The target is a DUF3077 domain-containing protein from Pseudomonas.

Target sequence: MSKLKPLQSNLCQTPVFYYDADAPLTDLHECATQRCNAARDLMYSISCLGFSQIDDKDLRHFSTAAWLLLQDGCDVLAAIGWKMDHSAAH

Starting minibinder: DRKEKLEKLKKELEEAEKEEDKLSRLLSMLKIIAKLLVLASEEEATEAFEKLAFFLKALVENPDDPDEFEKAVDDMAEFVIEWIKKLQSE

Modelled complex:
């Protein structure tokens, strides 16, 4: 049986979303980078579409989507041993 | 090429800091962060992804608090300044 670990993006009472910590490292890395890059591209698109009249609620909705992607991506990166504290040149 | 792109982004940051509107400053910061993530290696980007997740989570958790919004924007700017310096020093 694969070892399932809960994602930090579970904000409700009982964790519902998990990732397979025993998946091949290449699959873990691909899924993590897909999520982080999607969040990066979402932020870029929002900033370039001329949302100068958008209000704080609009930005909060976009930030929630980006946070979900980044948190899930970062959780998986940490699982494959990627951490901020290893050094600037990892 | 990377040095030229980093210097251009540093100038963009200086201009973004002059914007009086907090929402406009945040959108500018997100654009600069997205461009830096394209330039960064995977190891360099991991720290930025985790910090960005933290800032975005703060925006989601405190949606109607103008002091927390301003703090999050200022914290992002401080992070971007330090991150550009780190990337320039390699």
């Amino acid at each position: 049986m694969s070892k399932l670990k809960p994602l930090q993006s579970n904000l409700c009472q009982t964790p519902v979303f998990y990732y397979d910590a025993d998946a091949p490292l290449t699959d873990l890395h691909e899924c993590a980078t897909q999520r982080c890059n999607a969040a990066r591209d979402l932020m870029y698109s929002i900033s370039c579409l001329g949302f100068s009249q958008i209000d704080d609620k609009d930005l909060r909705h976009f930030s929630t989507a980006a946070w979900l992607l980044l948190q899930d991506g970062c959780d998986v990166l940490a699982a494959i041993g990627w951490k901020m504290d290893h050094s600037a040149a990892h | 090429d990377r040095k030229e792109k980093l210097e251009k982004l540093k100038k963009e940051l200086e201009e973004a800091e002059k914007e009086e509107d907090k929402l406009s400053r945040l959108l500018s910061m997100l654009k600069i962060i997205a461009k830096l993530l394209v330039l960064a290696s995977e190891e360099e980007a991991t720290e930025a992804f985790e910090k960005l997740a933290f800032f975005l989570k703060a925006l989601v958790e405190n949606p109607d608090d103008p002091d927390e919004f301003e703090k999050a924007v200022d914290d992002m700017a401080e992070f971007v300044i330090e991150w550009i310096k780190k990337l320039q020093s390699e």

Every structure and effect described here comes from a computational prediction, not from a measurement.

## Variant 1: E47P and A53E

How does the starting design take E47P and A53E, both in its third helix?

Prediction: The ranking hardly moves, so the start remains the running best. Position 47 has no lasting target contact with either side chain. A53 rests against target L70, while the longer glutamate also reaches target W67 and Q71 and hydrogen-bonds to W67. Binder L27 picks up target S47, but the added contacts bring no net benefit.

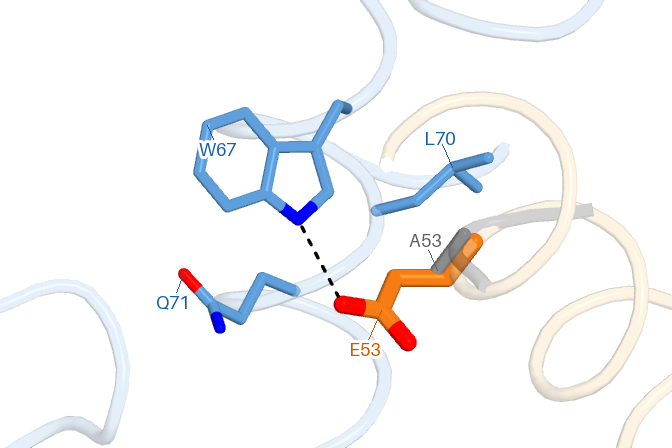
A53E beside target W67, L70 and Q71, with the old side chain gray, the new one orange and target residues blue. Dashes in these pictures mark polar contacts in a single prediction; some don't hold up in repeat predictions, and the text doesn't count them.

## Variant 2: A53L

What about leucine at the same site, A53L?

Prediction: It ranks worse, and the binder cannot be placed reliably. Leucine might seem a natural partner for target L70, but its branched side chain may need more room than the alanine's site offers.

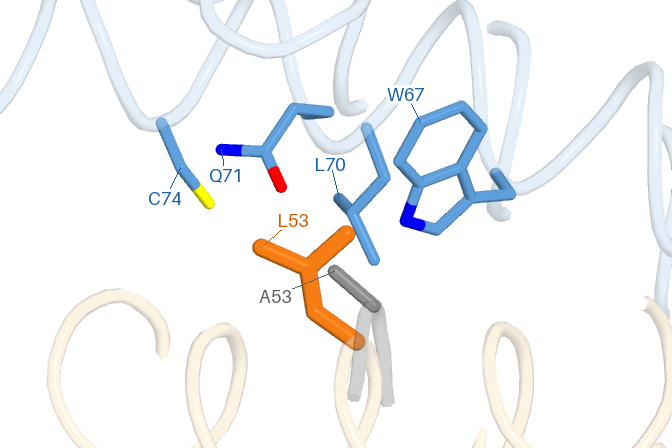
A53L with target W67, L70, Q71 and C74.

## Variant 3: L37K

What does L37K do in the binder's second helix?

Prediction: The calculation disfavors it and yields no trustworthy pose. L37 lies against target R40. Lysine would bring a positive charge next to that arginine, so repulsion is a plausible cause.

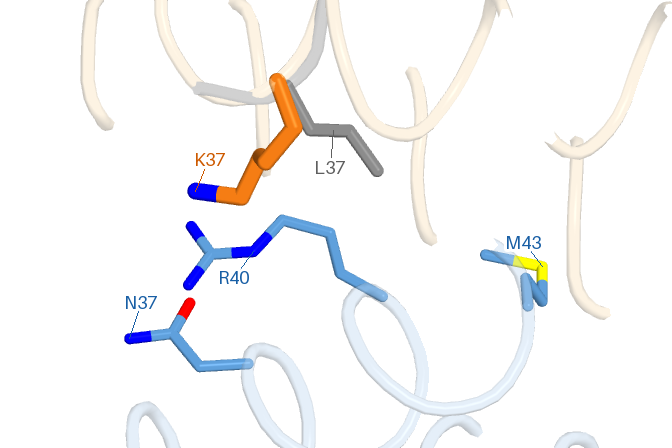
L37K laid onto the earlier design's pose, with target N37, R40 and M43.

## Variant 4: F49W

How does a larger ring, F49W, fare in the third helix?

Prediction: It ranks about the same. Tryptophan keeps the phenylalanine's contacts with target C36 and L70 and extends to target R40, while binder D64 forms a salt bridge with target R60. The site seems to accommodate the bulk without rewarding it.

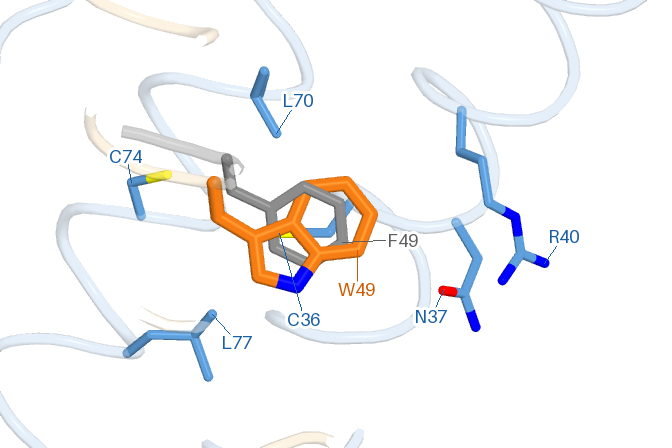
F49W among target C36, N37, R40, L70, C74 and L77.

## Variant 5: L30I

What follows from L30I in the second helix?

Prediction: Essentially nothing changes. Leucine and isoleucine both meet target M43, and this flexible methionine apparently accepts either shape.

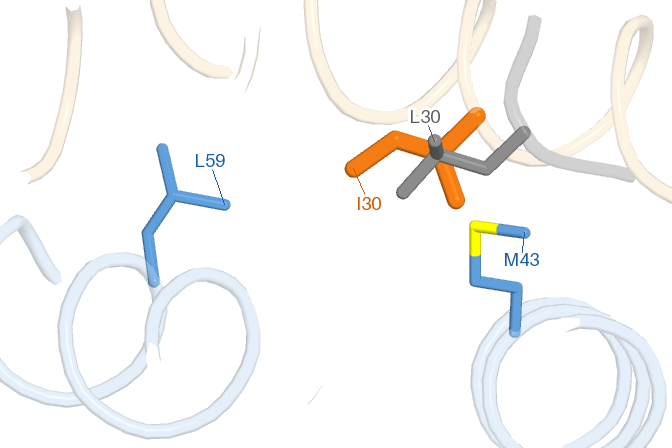
L30I with target M43 and L59.

## Variant 6: T46S

What is the effect of removing a methyl group with T46S?

Prediction: The ranking holds level. T46, in the third helix, touches target W82, whereas serine has no persistent partner. The salt bridge from binder D64 to target R60 appears again. Either the W82 contact is worth little or its loss is offset.

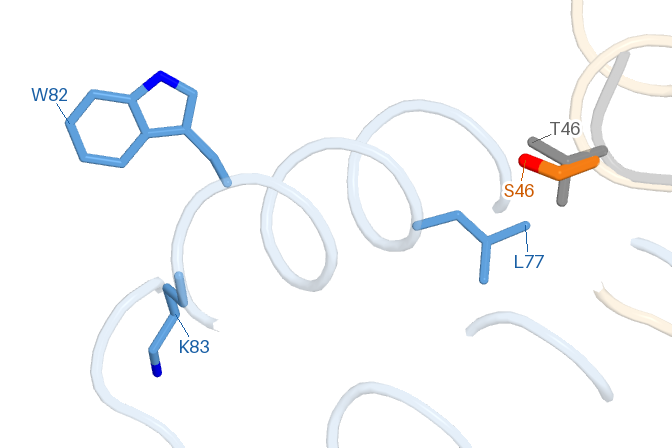
T46S near target L77, W82 and K83.

## Variant 7: E44V

How does E44V, early in the third helix, compare?

Prediction: It is neither favored nor disfavored. Neither side chain stays in contact with the target, yet the pose shifts. Binder L27 trades target I54 for L59, and binder L37 gains target M43 and L70. Binder A34 leaves target Y44, and binder E42 loses its hydrogen bond to target H29. The contacts do not explain the movement.

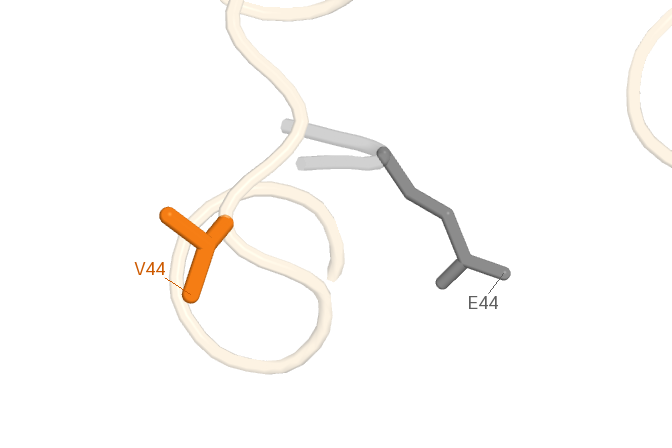
E44V with the old binder laid onto the new pose and no target residue close enough to draw.

## Variant 8: E42D and F49L

What happens when the third helix receives E42D and F49L?

Prediction: The pair ranks worse, with the binder's placement left uncertain. The shorter aspartate may miss the hydrogen bond that E42 makes to target H29, and leucine may cover target C36 and L70 less well than phenylalanine. Neither mutation can be blamed individually.

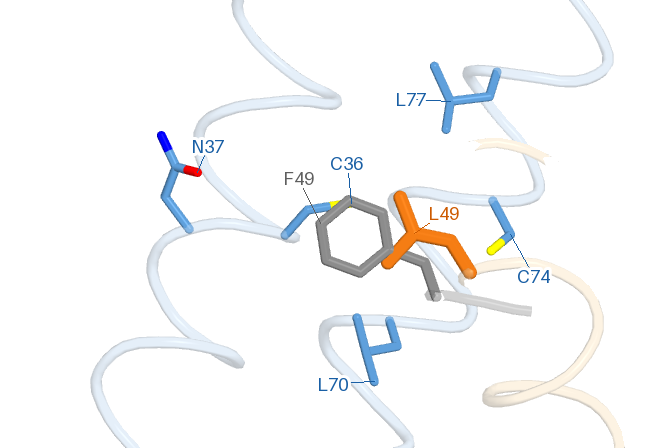
F49L with target C36, N37, L70, C74 and L77.

## Variant 9: F49M

How does F49M fare on its own?

Prediction: It ties, roughly, with the running best. Methionine preserves the contacts with target C36 and L70, suggesting that a flexible nonpolar chain can stand in for the ring.

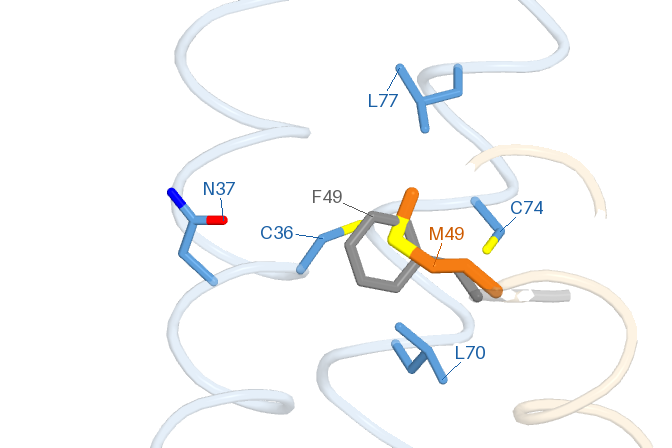
F49M with target C36, N37, L70, C74 and L77.

## Variant 10: L30H and E47K

What comes of combining L30H with E47K?

Prediction: There is no clear change in rank. Histidine gives up the leucine's contact with target M43, instead touching target L59 and hydrogen-bonding to target S63, while binder I33 takes over at M43. Position 47 still has no regular partner. Binder A34, E42 and E50 lose interactions with target Y44, H29 and C74, respectively, so gains and losses may cancel.

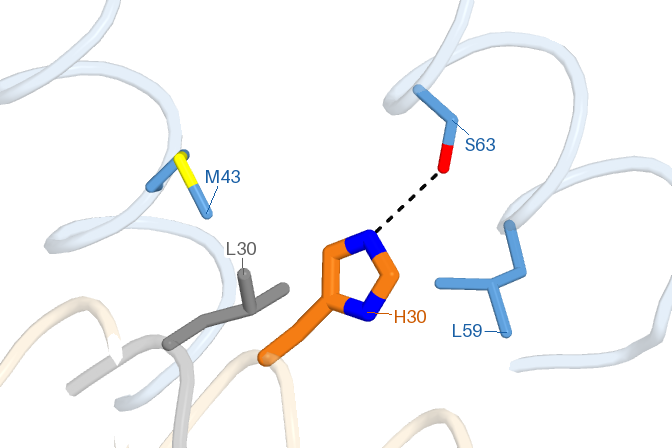
L30H with target M43, L59 and S63.

## Variant 11: E43K and K51E

How do two charge reversals in the third helix, E43K and K51E, play out?

Prediction: The calculation is indifferent. E43 only grazes target H90, and K43, K51 and E51 all lack stable target contacts, which probably explains the tolerance. Elsewhere, binder T46 gains target L77 and binder L52 loses target L70.

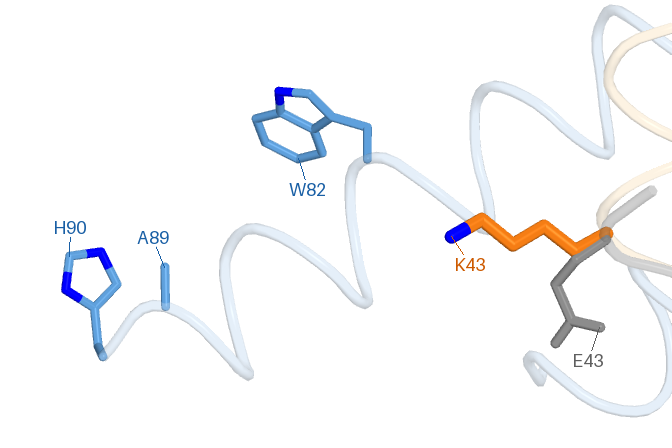
E43K near target W82, A89 and H90.

## Variant 12: E43L and A53W

What is the result of E43L together with A53W?

Prediction: This variant is disfavored, and no dependable pose emerges. Position 43 is peripheral, whereas tryptophan at 53 would have to fit where alanine meets target L70. Crowding there would agree with the A53L result, though this pair does not isolate it.

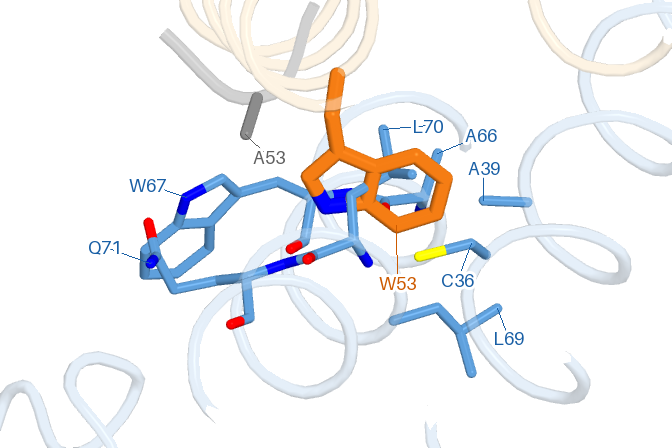
A53W laid onto the earlier design's pose, with target C36, A39, A66, W67, L69, L70 and Q71.

## Variant 13: S24K

What does S24K do in the second helix?

Prediction: It ranks better and becomes the running best. Serine makes no sustained target contact, but lysine reaches target F51. Its long hydrocarbon stem can probably lie along the aromatic ring while the charged tip stays in water.

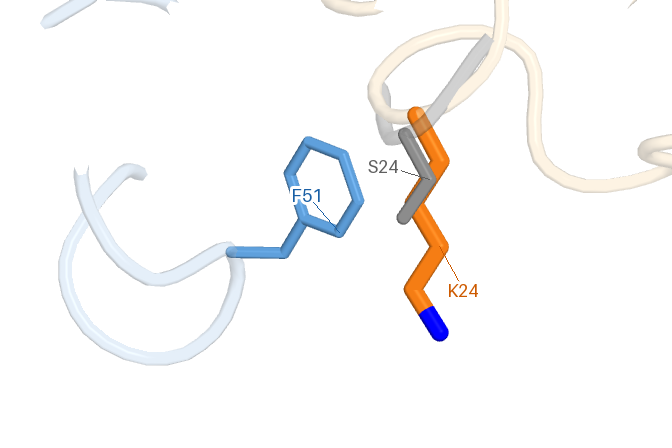
S24K beside target F51.

## Variant 14: K24Y and P63E

How do K24Y and P63E compare with the design carrying K24?

Prediction: They rank worse, so K24 and P63 stay. Tyrosine still touches target F51. In the loop after the third helix, glutamate retains the proline's contact with target R60 and adds a salt bridge to it, while binder K35 loses target Y44. Giving up the lysine or the proline's rigidity could outweigh the salt bridge, but the two effects cannot be separated.

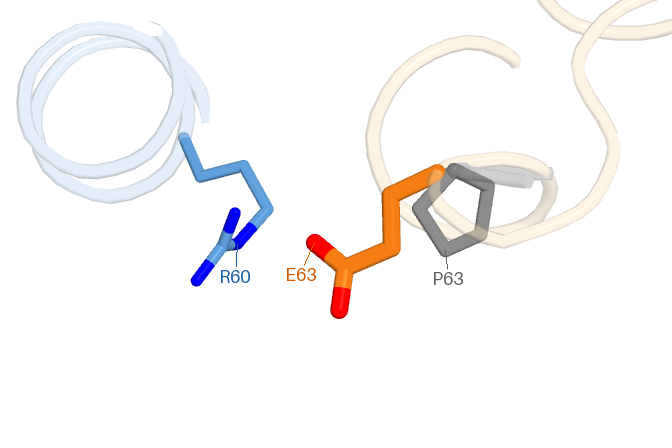
P63E beside target R60.

## Variant 15: T46N

What does T46N do to the running best?

Prediction: Its standing is about unchanged. Threonine only brushes target L77 in this design, while asparagine settles against it, and binder L27 gains target I46. As with serine, position 46 seems to accept a different polar side chain with little consequence.

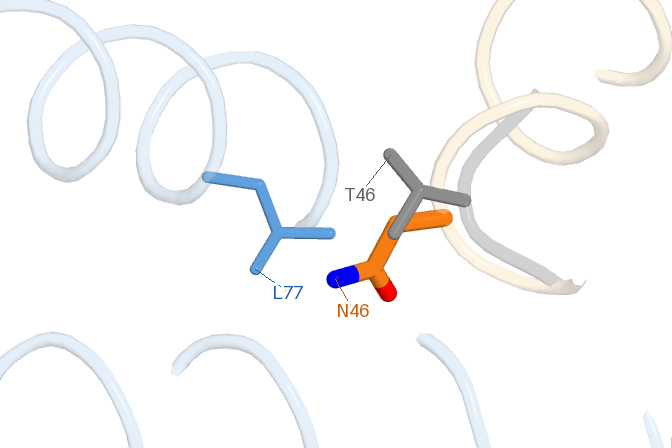
T46N beside target L77.

## Variant 16: A53E

How does A53E fare when added alone to the K24 design?

Prediction: It ranks far worse, and the pose becomes unreliable. Placing a charge where alanine meets the nonpolar target L70 could be costly. Yet the same mutation is tolerated in variant 1, with P47 and S24 present, so any penalty seems to depend on the surrounding sequence. The contacts do not show why.

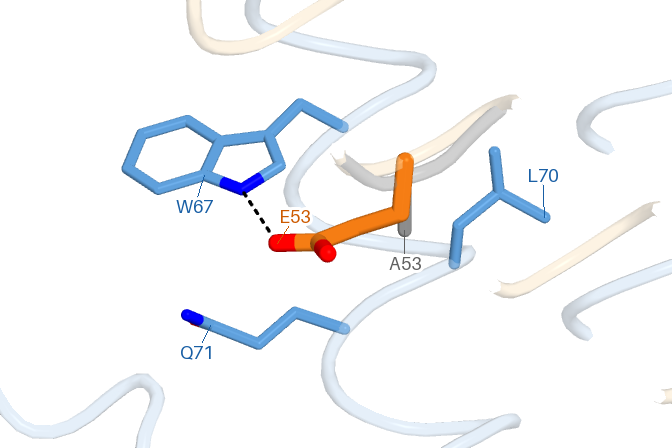
A53E with target W67, L70 and Q71.

## Variant 17: L26I and V60A

What happens with L26I in the second helix and V60A in the third?

Prediction: The calculation strongly favors the pair, which joins K24 in the running best. Isoleucine keeps the leucine's contact with target L59, and alanine keeps the valine's with target S63 and T64. The gains lie elsewhere: binder I33 and A34 meet target M43, and binder F49 reaches target L77. Reshaping these side chains may let the helices seat more closely, though neither mutation can be credited alone.

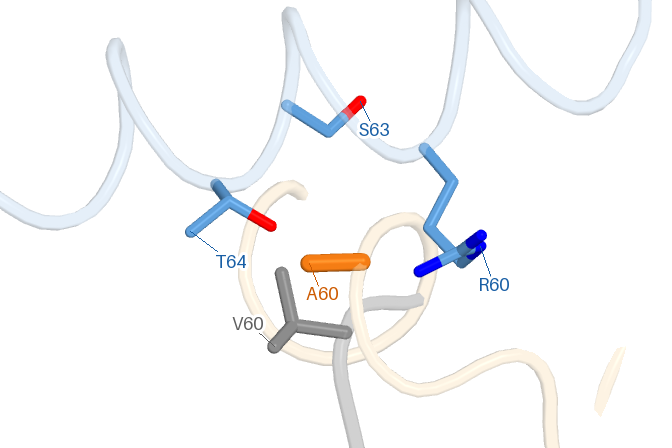
V60A with target R60, S63 and T64.

## Variant 18: L23K and F49H

What is the effect of adding L23K and F49H?

Prediction: The variant ranks better, and both mutations are kept. In the second helix, L23 touches target I54, D55 and L59. Lysine retains only I54 of these but hydrogen-bonds to the backbone of target F51 and I54, plausibly because carbonyl oxygens are free where that target helix gives way to a loop. Histidine at 49 keeps target C36, L70 and C74 but loses L77, and binder A34 loses target M43. The hydrogen bonds are an appealing explanation, although the mutations are not tested separately.

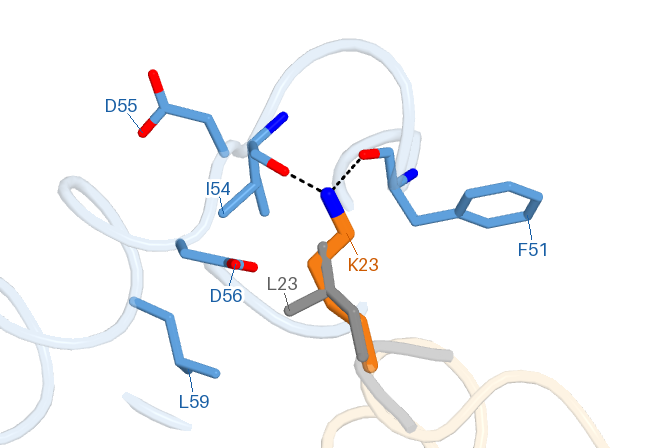
L23K with target F51, I54, D55, D56 and L59.

## What the target wants from a binder

The best design overall carries L23K, S24K, L26I, F49H and V60A. It ranks far better than the start, and its interface is predicted with confidence.

Final sequence: DRKEKLEKLKKELEEAEKEEDKKKRILSMLKIIAKLLVLASEEEATEAHEKLAFFLKALAENPDDPDEFEKAVDDMAEFVIEWIKKLQSE

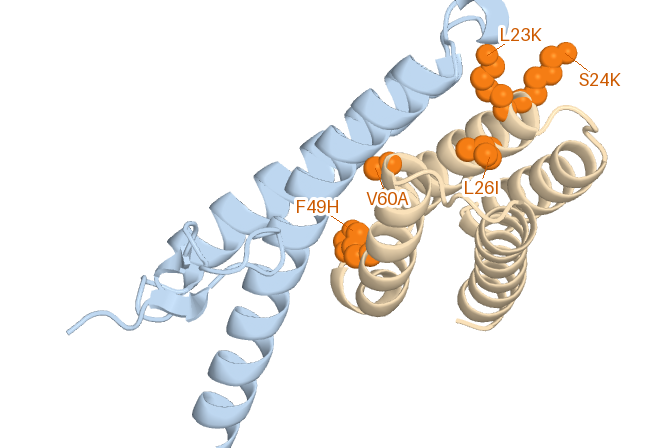
The final complex, with the target pale blue, the binder pale orange and side chains that differ from the start as orange spheres.

The predictions favor a largely nonpolar interface on the binder's second and third helices. Binder L30, I33 and L52 cover target M43, binder K31, A34 and K35 meet target Y44, and binder L56 and K57 lie against target W67. Around target F51 and I54, binder L27 is joined by lysines at 23 and 24, which offer backbone hydrogen bonding and a long stem, respectively. Only K24 shows its benefit as a single mutation.

Alanine is the safest choice at binder position 53, facing target L70, and alanine at 60 is favored together with isoleucine at 26. Position 49, against target C36 and L70, accepts phenylalanine, tryptophan or methionine, and histidine alongside K23. Leucine is worth keeping at 37, beside target R40, while positions 30 and 46 are more forgiving.

The predictions argue against lysine at binder position 37, bulky nonpolar residues at 53 and, in the K24 background, glutamate at 53. They also disfavor E42D with F49L and K24Y with P63E. An extra hydrogen bond or salt bridge does not by itself ensure a better ranking against this target.